# Side-chain changes in a minibinder against the ferric uptake regulation protein

The target is the ferric uptake regulation protein.

Target sequence: MPAKPKRRSRIEELCEEKGLRMTGQRRVIARVLSNATDHPDVEEVYRRSNDIDERISLATVYRTVRLFEEQGIVERHDFGDGRARYEEAEGSHHDHLIDMDTGRVIEFRDDEIERIQERVARELGYRLVGHRMELYGVPLEREPDQDESSDQEDEEVDA

Starting binder sequence: SEIEEHISDLQENIEELQEAIKKSLKKNPGENFKKEKDREDFIENNIELALLSAEAAEVKKLQ

The predicted pose of the binder on its target:
């Protein structure tokens, strides 16, 4: 008899709340997604899931990720590289800042931005039901080895 | 058994996809999709159904 998991992931909790049937393979995929911090695409989810349970096929992973997306359990993103990437839905909405130097994805949420988006939609005659926002930037401090020579004039008035 | 559990897991996905396809055709009779997303979902559901059905058939040969 396989041992029960000692701890359920956030995604497993959401699945039970939504009444999804949680097969053993769906639990593995849910745990992979919940532990991911790098926004994997479906191929990466498959590789990680298959390492845990070799019976899990790419078709099963693809179906399960789509099911989770349809139920609002995970979010699908396209960060400009043409691959759909996935992360667990947090319960509160968040947006992404992409570091153009490294590709690192930084999660954030700003209530004032949310209010502005809703106002703009209402002014156009729409109730906003969702959005996606990706910001692209570089670190403000990028040059640890920068050769900087600045001749700031010292205004020492000699007498 | 592991084989029976695997077939059951596959069948759960297959049944859900079949239901989704039926709902899609009811909403868009004759496959006349008014929204591109609905057409894309229909295509994806059929692809996944075909792949998972083929997998289930292959696994059943192990019984």
């Amino acid at each position: 008899m396989p041992a029960k998991p000692k701890r359920r992931s956030r995604i497993e909790e959401l699945c039970e709340e939504k009444g999804l049937r949680m097969t053993g393979q769906r639990r593995v995929i849910a745990r992979v997604l919940s532990n991911a911090t790098d926004h994997p695409d479906v191929e990466e989810v498959y590789r990680r899931s298959n390492d845990i349970d070799e019976r899990i096929s790419l078709a099963t992973v693809y179906r399960t990720v789509r099911l989770f997306e349809e139920q609002g359990i995970v979010e699908r993103h396209d960060f400009g590289d043409g691959r759909a990437r996935y992360e667990e839905a947090e319960g509160s909405h968040h947006d992404h800042l992409i570091d153009m130097d490294t590709g690192r994805v930084i999660e954030f949420r700003d209530d004032e931005i949310e209010r502005i988006q809703e106002r703009v939609a209402r002014e156009l005659g729409y109730r906003l039901v969702g959005h996606r926002m990706e910001l692209y930037g570089v670190p403000l401090e990028r040059e640890p080895d920068q050769d900087e020579s600045s001749d700031q004039e010292d205004e020492e008035v000699d007498a | 058994s592991e084989i029976e559990e695997h077939i059951s897991d596959l069948q759960e996905n297959i049944e859900e996809l079949q239901e989704a396809i039926k709902k899609s055709l009811k909403k868009n009779p004759g496959e006349n999709f008014k929204k591109e997303k609905d057409r894309e979902d229909f295509i994806e559901n059929n692809i996944e159904l075909a792949l998972l059905s083929a997998e289930a058939a292959e696994v059943k040969k192990l019984q």

All structures and outcomes described here come from a computational model of the interface, so they predict binding and do not measure it.

## Helix 2 and the target surface from A59 to R66

The first step makes the change E44M in the binder, and the modelled interaction gets much weaker. In the starting design, E44 lies on helix 2, where it rests against target Y62 and forms a hydrogen bond with it. Methionine cannot reproduce that bond, which may be why the variant has no reliable placement on the target. The starting design remains the parent, meaning the best design so far and the one on which the next change is made.

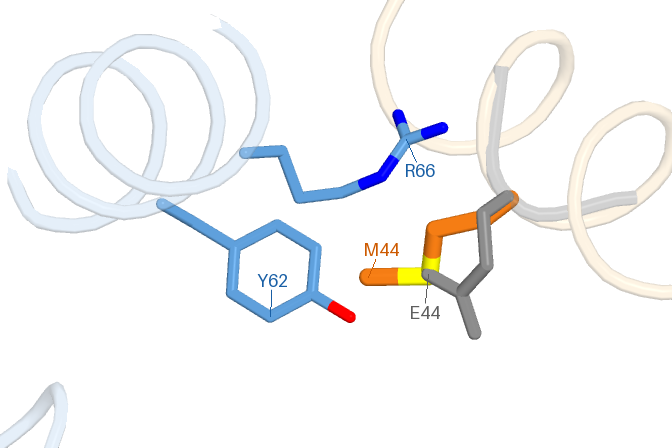
E44M laid onto the parent's pose near target Y62 and R66, with the old side chain in gray, the new one in orange and target residues in blue. These views use one predicted model apiece and draw its polar contacts as dashes; the text counts only contacts that most of the models share.

One turn along the same helix, E48L is predicted to stabilize the complex. The glutamate lies against target Y62, R63 and R66 and forms a salt bridge with R66. Leucine gives up that bridge and settles against target A59 and R63, while binder L51 also comes into contact with A59. The alanine methyl group and the aliphatic stem of the arginine probably offer a nonpolar patch that suits leucine better than a carboxylate. E48L is carried forward.

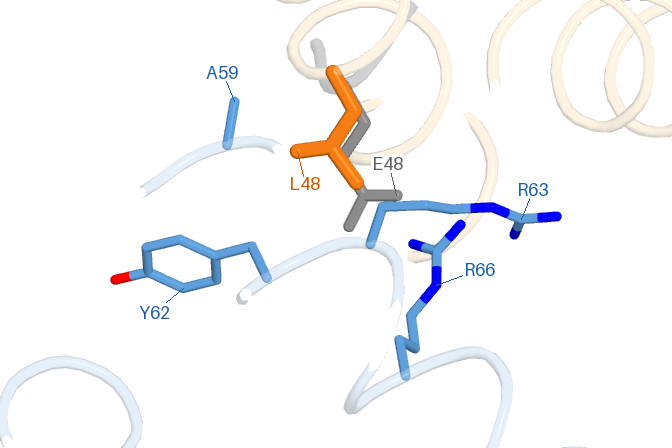
E48L with target A59, Y62, R63 and R66.

L52M, a further turn along, is predicted to be strongly deleterious. Binder L52 shares target A59 and R63 with the new L48, but with methionine in its place the model finds no convincing complex. Both side chains are hydrophobic, so the difference may lie in shape, with the branched leucine fitting where a longer, more flexible chain does not.

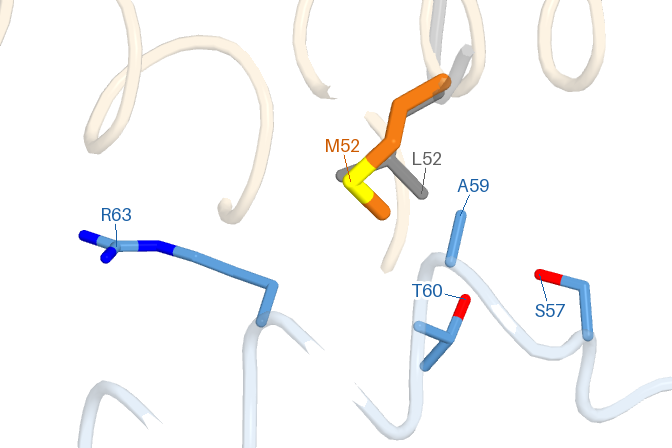
L52M with target S57, A59, T60 and R63.

With L48W, the modelled interaction becomes far weaker. The parent's leucine fits against target A59 and R63, whereas the tryptophan variant cannot be positioned with confidence. The indole ring is probably too large for the space between helix 2 and the target helix, and L48 stays.

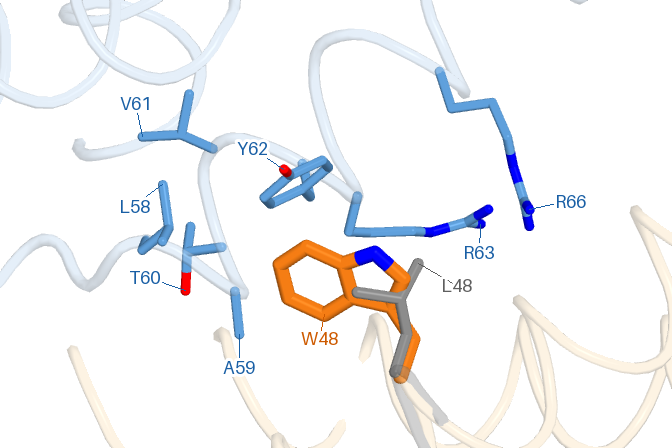
L48W superimposed on the parent's pose, beside target residues including A59, Y62, R63 and R66.

## The two helices around target R63

On helix 1, E16P is predicted to destabilize the complex severely. Binder E16 forms salt bridges with target R26 and R63, and the proline variant has no dependable bound arrangement. Proline removes the negative charge and also lacks the backbone amide hydrogen that a regular helix needs. This step alone cannot separate those effects.

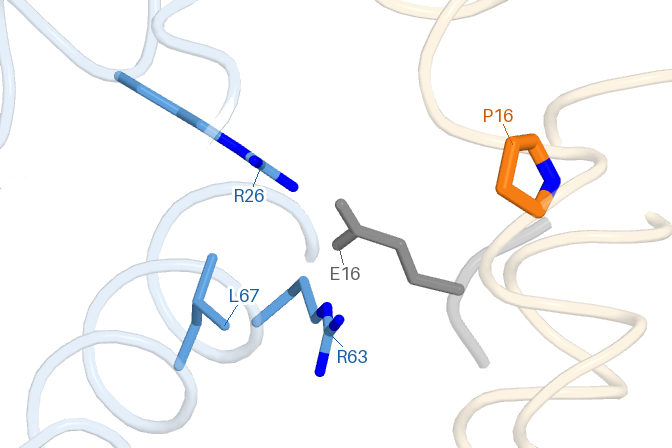
E16P laid onto the parent's pose, with target R26, R63 and L67.

Back on helix 2, L52F makes the modelled interaction much weaker. The leucine's packing against target A59 and R63 gives way to an uncertain placement of the whole binder. A rigid aromatic ring may crowd this site, and together with L52M the result suggests that hydrophobicity alone is not enough at position 52.

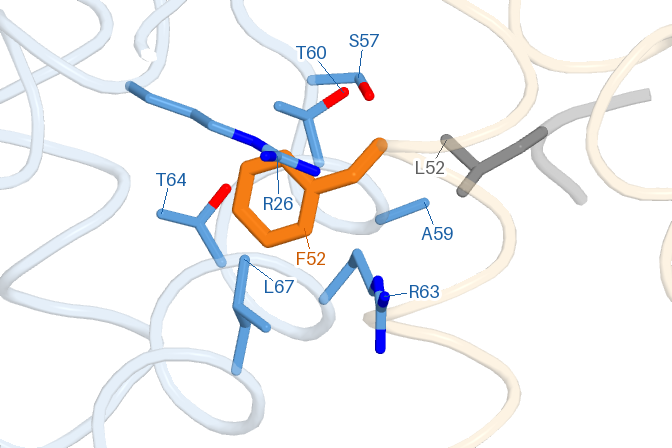
L52F among target residues including S57, A59, T60 and R63.

## Helix 1 near target R55 and T23

The change E2W is predicted to be highly deleterious. In the parent, E2 sits at the beginning of helix 1, lying against R55 in a target loop and forming a salt bridge with it. Tryptophan still touches R55 but cannot pair with its charge. Elsewhere, binder E44 regains its hydrogen bond and packing with target Y62, without rescuing the variant. The loss of charge pairing is a plausible cause, and E2 is retained.

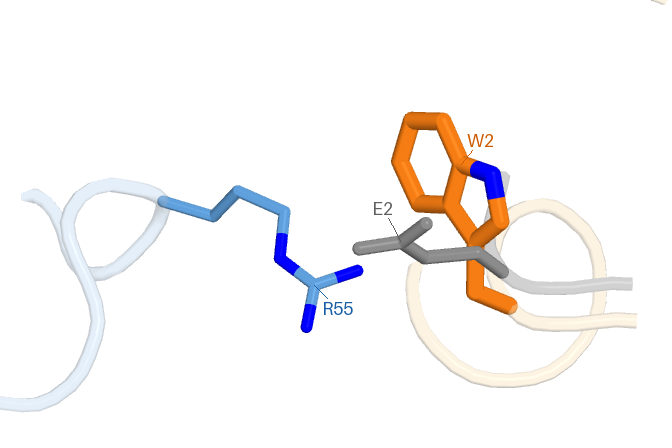
E2W beside target R55.

D9E gives a weaker modelled interaction. Binder D9 rests on target T23. The glutamate keeps that contact, reaches target Q25 and forms a hydrogen bond to the backbone of target G24. These added contacts do not explain the decline. Since the charge is unchanged, one possibility is that the longer side chain is more costly to hold in place. The parent keeps its aspartate.

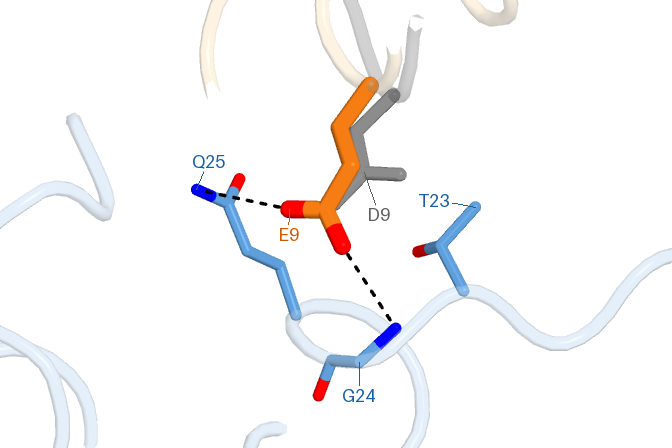
D9E with target T23, G24 and Q25.

## Helix 2 and the connecting loop

A large destabilization of the complex is predicted for L48F. Where leucine meets target A59 and R63, phenylalanine leaves the model without a well-defined binding mode. Both aromatic residues tried at position 48 behave this way, which suggests that the site accepts a moderately sized aliphatic group but has little room for a ring.

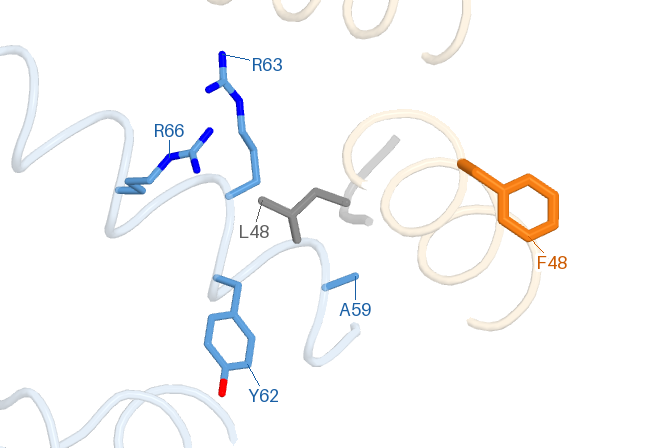
L48F overlaid on the parent's pose, with target A59, Y62, R63 and R66.

N32I is predicted to be neutral. This position lies in the loop between the binder's helices, and neither asparagine nor isoleucine makes a lasting contact with the target. Exchanging a polar side chain for a nonpolar one appears to matter little so far from the interface, and the change is not adopted.

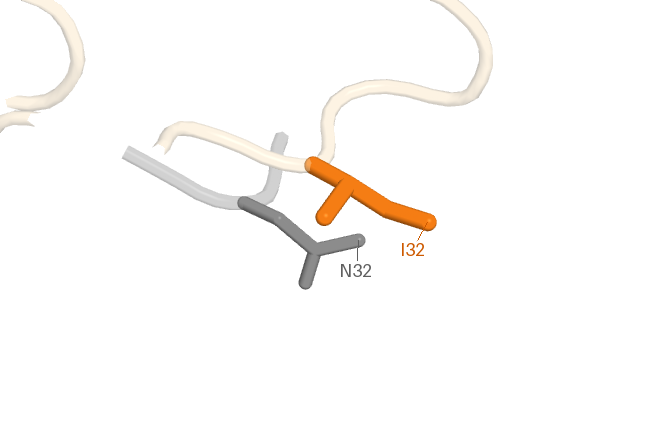
N32I, with no target residue near enough to be drawn.

The next step makes E44M on the parent that carries L48, and the modelled interaction gets stronger. In this parent, E44 lies against target R66 and forms a salt bridge with it. Methionine preserves the packing, presumably along the arginine's aliphatic stem, and binder D41 takes over the salt bridge. E44M is kept, making the parent E48L+E44M.

The same change is predicted to be strongly deleterious in the starting design, and the two backgrounds differ only at position 48. One reading is that L48 anchors helix 2 in a way that makes the bond between binder E44 and target Y62 dispensable. Whatever the mechanism, the effect of a side chain here depends on its neighbour one turn away.

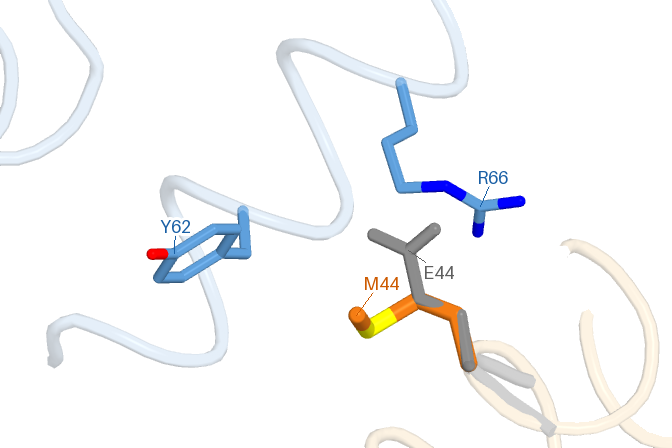
E44M with target Y62 and R66.

## Along the target surface from T23 to R63

D9H is predicted to destabilize the complex greatly. The parent's aspartate touches target T23, but the histidine variant yields no trustworthy structure of the complex. Histidine is bulkier and removes a negative charge from the vicinity of target R21 and R26. Because glutamate also does worse while keeping that charge, the short reach of aspartate is likely to be part of its advantage.

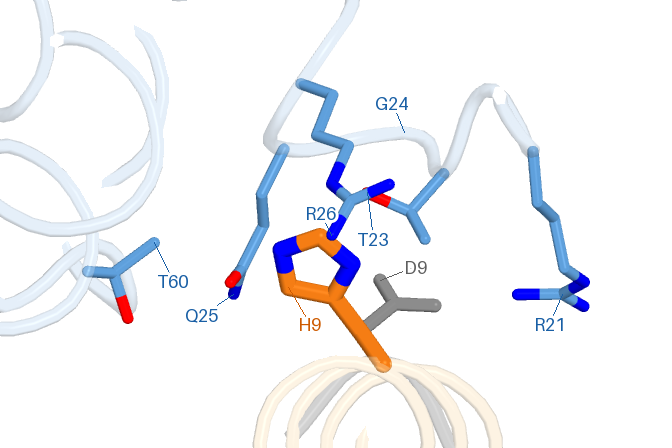
D9H laid onto the parent's pose, near target R21, T23, G24, Q25 and R26.

The modelled interaction is also much weaker with L52I. Leucine contacts target A59 and R63, and its isomer leaves the binder's position unresolved. Isoleucine branches next to the backbone, which moves its bulk and makes it somewhat less suited to a helix. With methionine, phenylalanine and isoleucine all disfavored, position 52 appears to depend on the particular shape of leucine.

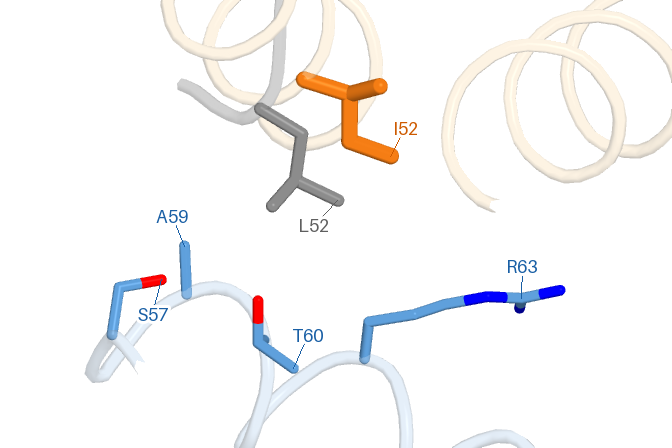
L52I superimposed on the parent's pose, with target S57, A59, T60 and R63.

For S8W, the predicted effect is strongly deleterious. Neither the serine nor the tryptophan at this helix 1 position engages the target consistently, although binder L52 loses its contact with target R63 in the variant. The large ring might shift how the binder sits, but the contacts do not account for so large a decline. S8 remains.

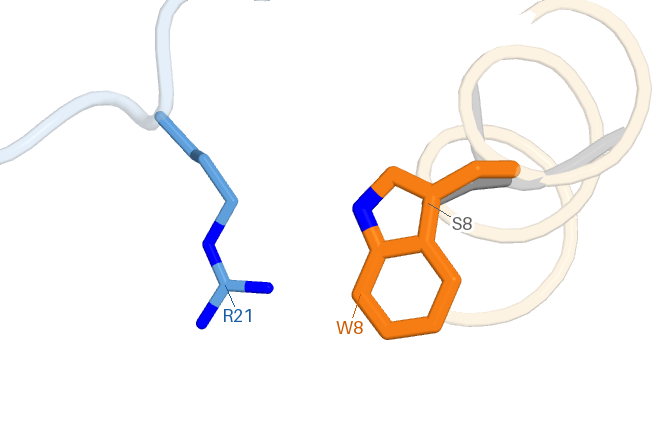
S8W near target R21.

E16L greatly weakens the modelled interaction. The salt bridges from binder E16 to target R26 and R63 are unavailable to leucine, and no credible docked arrangement emerges. Unlike proline, leucine is well suited to a helix, so this result points more directly to the missing carboxylate.

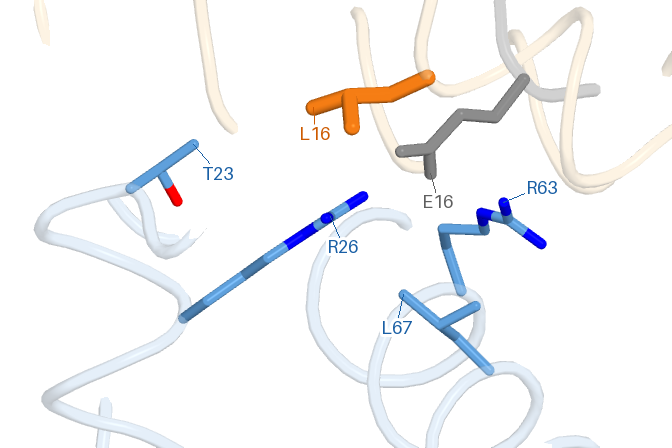
E16L overlaid on the parent's pose, with target T23, R26, R63 and L67.

At the same position, E16Y is predicted to destabilize the complex sharply. Tyrosine can in principle form hydrogen bonds and stack on arginine, yet when it replaces the glutamate bridging target R26 and R63, the model cannot settle on a placement. Proline, leucine and tyrosine differ widely in shape but all lack a negative charge, which is the simplest explanation for their shared outcome.

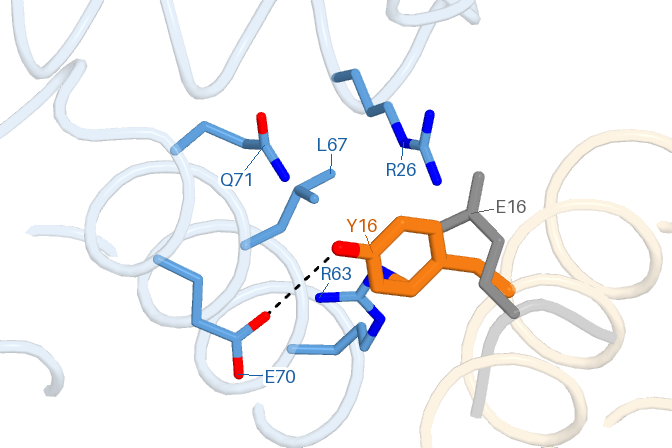
E16Y with target R26, R63, L67, E70 and Q71.

## Contacts with target R21, R26 and S57

E12V is predicted to be beneficial. In the parent, binder E12 leans on target R21 without the salt bridge that it forms in the starting design. Valine touches both R21 and T23 in this target loop, and binder E15 now forms a salt bridge with R21. Binder L52 loses its contact with target R63, as it does with S8W, so that loss need not be damaging in itself.

The pattern resembles the one at position 44: a nonpolar residue packs against an arginine while a nearby acidic residue pairs with its charge. This division of roles may explain the gain. The parent becomes E48L+E44M+E12V.

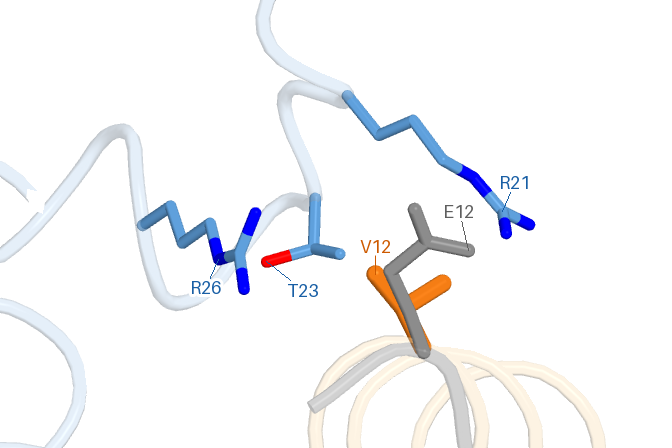
E12V with target R21, T23 and R26.

With the neighbouring change N13L, the modelled interaction gets far weaker. Binder N13 forms a hydrogen bond with target R26 and lies against target R63, whereas the leucine variant has no reliable bound structure. Leucine is similar in size but cannot accept a hydrogen bond through its side chain, so it may leave the arginine's polar end poorly satisfied. N13 is kept.

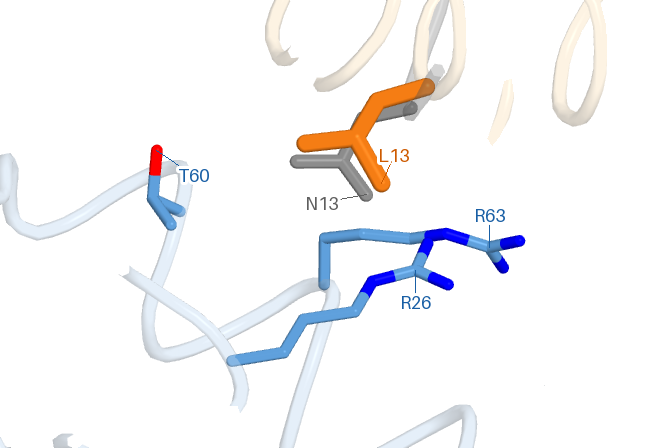
N13L laid onto the parent's pose, with target R26, T60 and R63.

E55S, toward the end of helix 2, is predicted to be severely deleterious. The glutamate forms a hydrogen bond with S57 in a target loop, and after the change the binder's placement becomes uncertain. Serine can also form hydrogen bonds, but it is probably too short to span this gap, and it removes a negative charge facing a basic surface. The parent is unchanged.

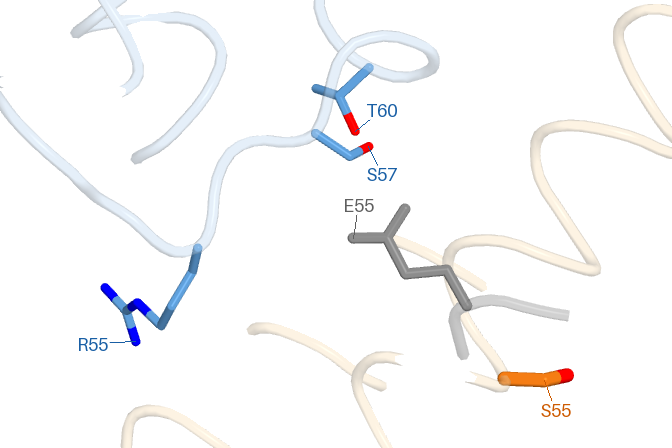
E55S superimposed on the parent's pose, with target R55, S57 and T60.

## The interface as a whole

The best design of the series is E48L+E44M+E12V. Its modelled interaction is much stronger than that of the starting design, and its interface is predicted with confidence.

Final binder sequence: SEIEEHISDLQVNIEELQEAIKKSLKKNPGENFKKEKDREDFIMNNILLALLSAEAAEVKKLQ

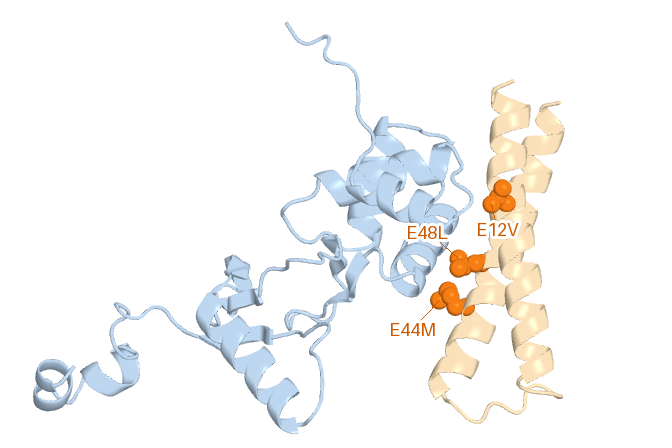
The whole final complex, with the target in pale blue, the binder in pale orange and the side chains changed by E48L+E44M+E12V as orange spheres.

The predictions favor a binder that meets this arginine-rich site with both nonpolar packing and complementary charge. On helix 2, they favor aliphatic side chains around target A59, which binder L48, L51 and L52 all contact. In the final design L48 also reaches target Y62 and R63. Leucine is preferred over every alternative tried at positions 48 and 52.

At target R66 and R21, the favored arrangement places a nonpolar residue beside an acidic one. Binder M44 lies against R66, while D41 supplies the salt bridge and N45 a hydrogen bond, although methionine is predicted to help only with L48 in place. Binder V12 and E15 divide the same roles at R21.

Around target R26 and R63, the predictions call for polar partners, namely an acidic side chain at binder position 16 and a hydrogen-bonding asparagine at position 13. They also favor keeping the short binder D9 against target T23, binder E2 at target R55 and the long binder E55 at target S57.

The predictions disfavor aromatic rings at binder positions 2, 8, 9, 16, 48 and 52, the loss of charge at position 16, and the loss of polarity at position 13 or of reach and charge at position 55. Even the conservative changes D9E, L52M and L52I are predicted to weaken binding, so the length and branching of a side chain deserve as much attention here as its chemical class.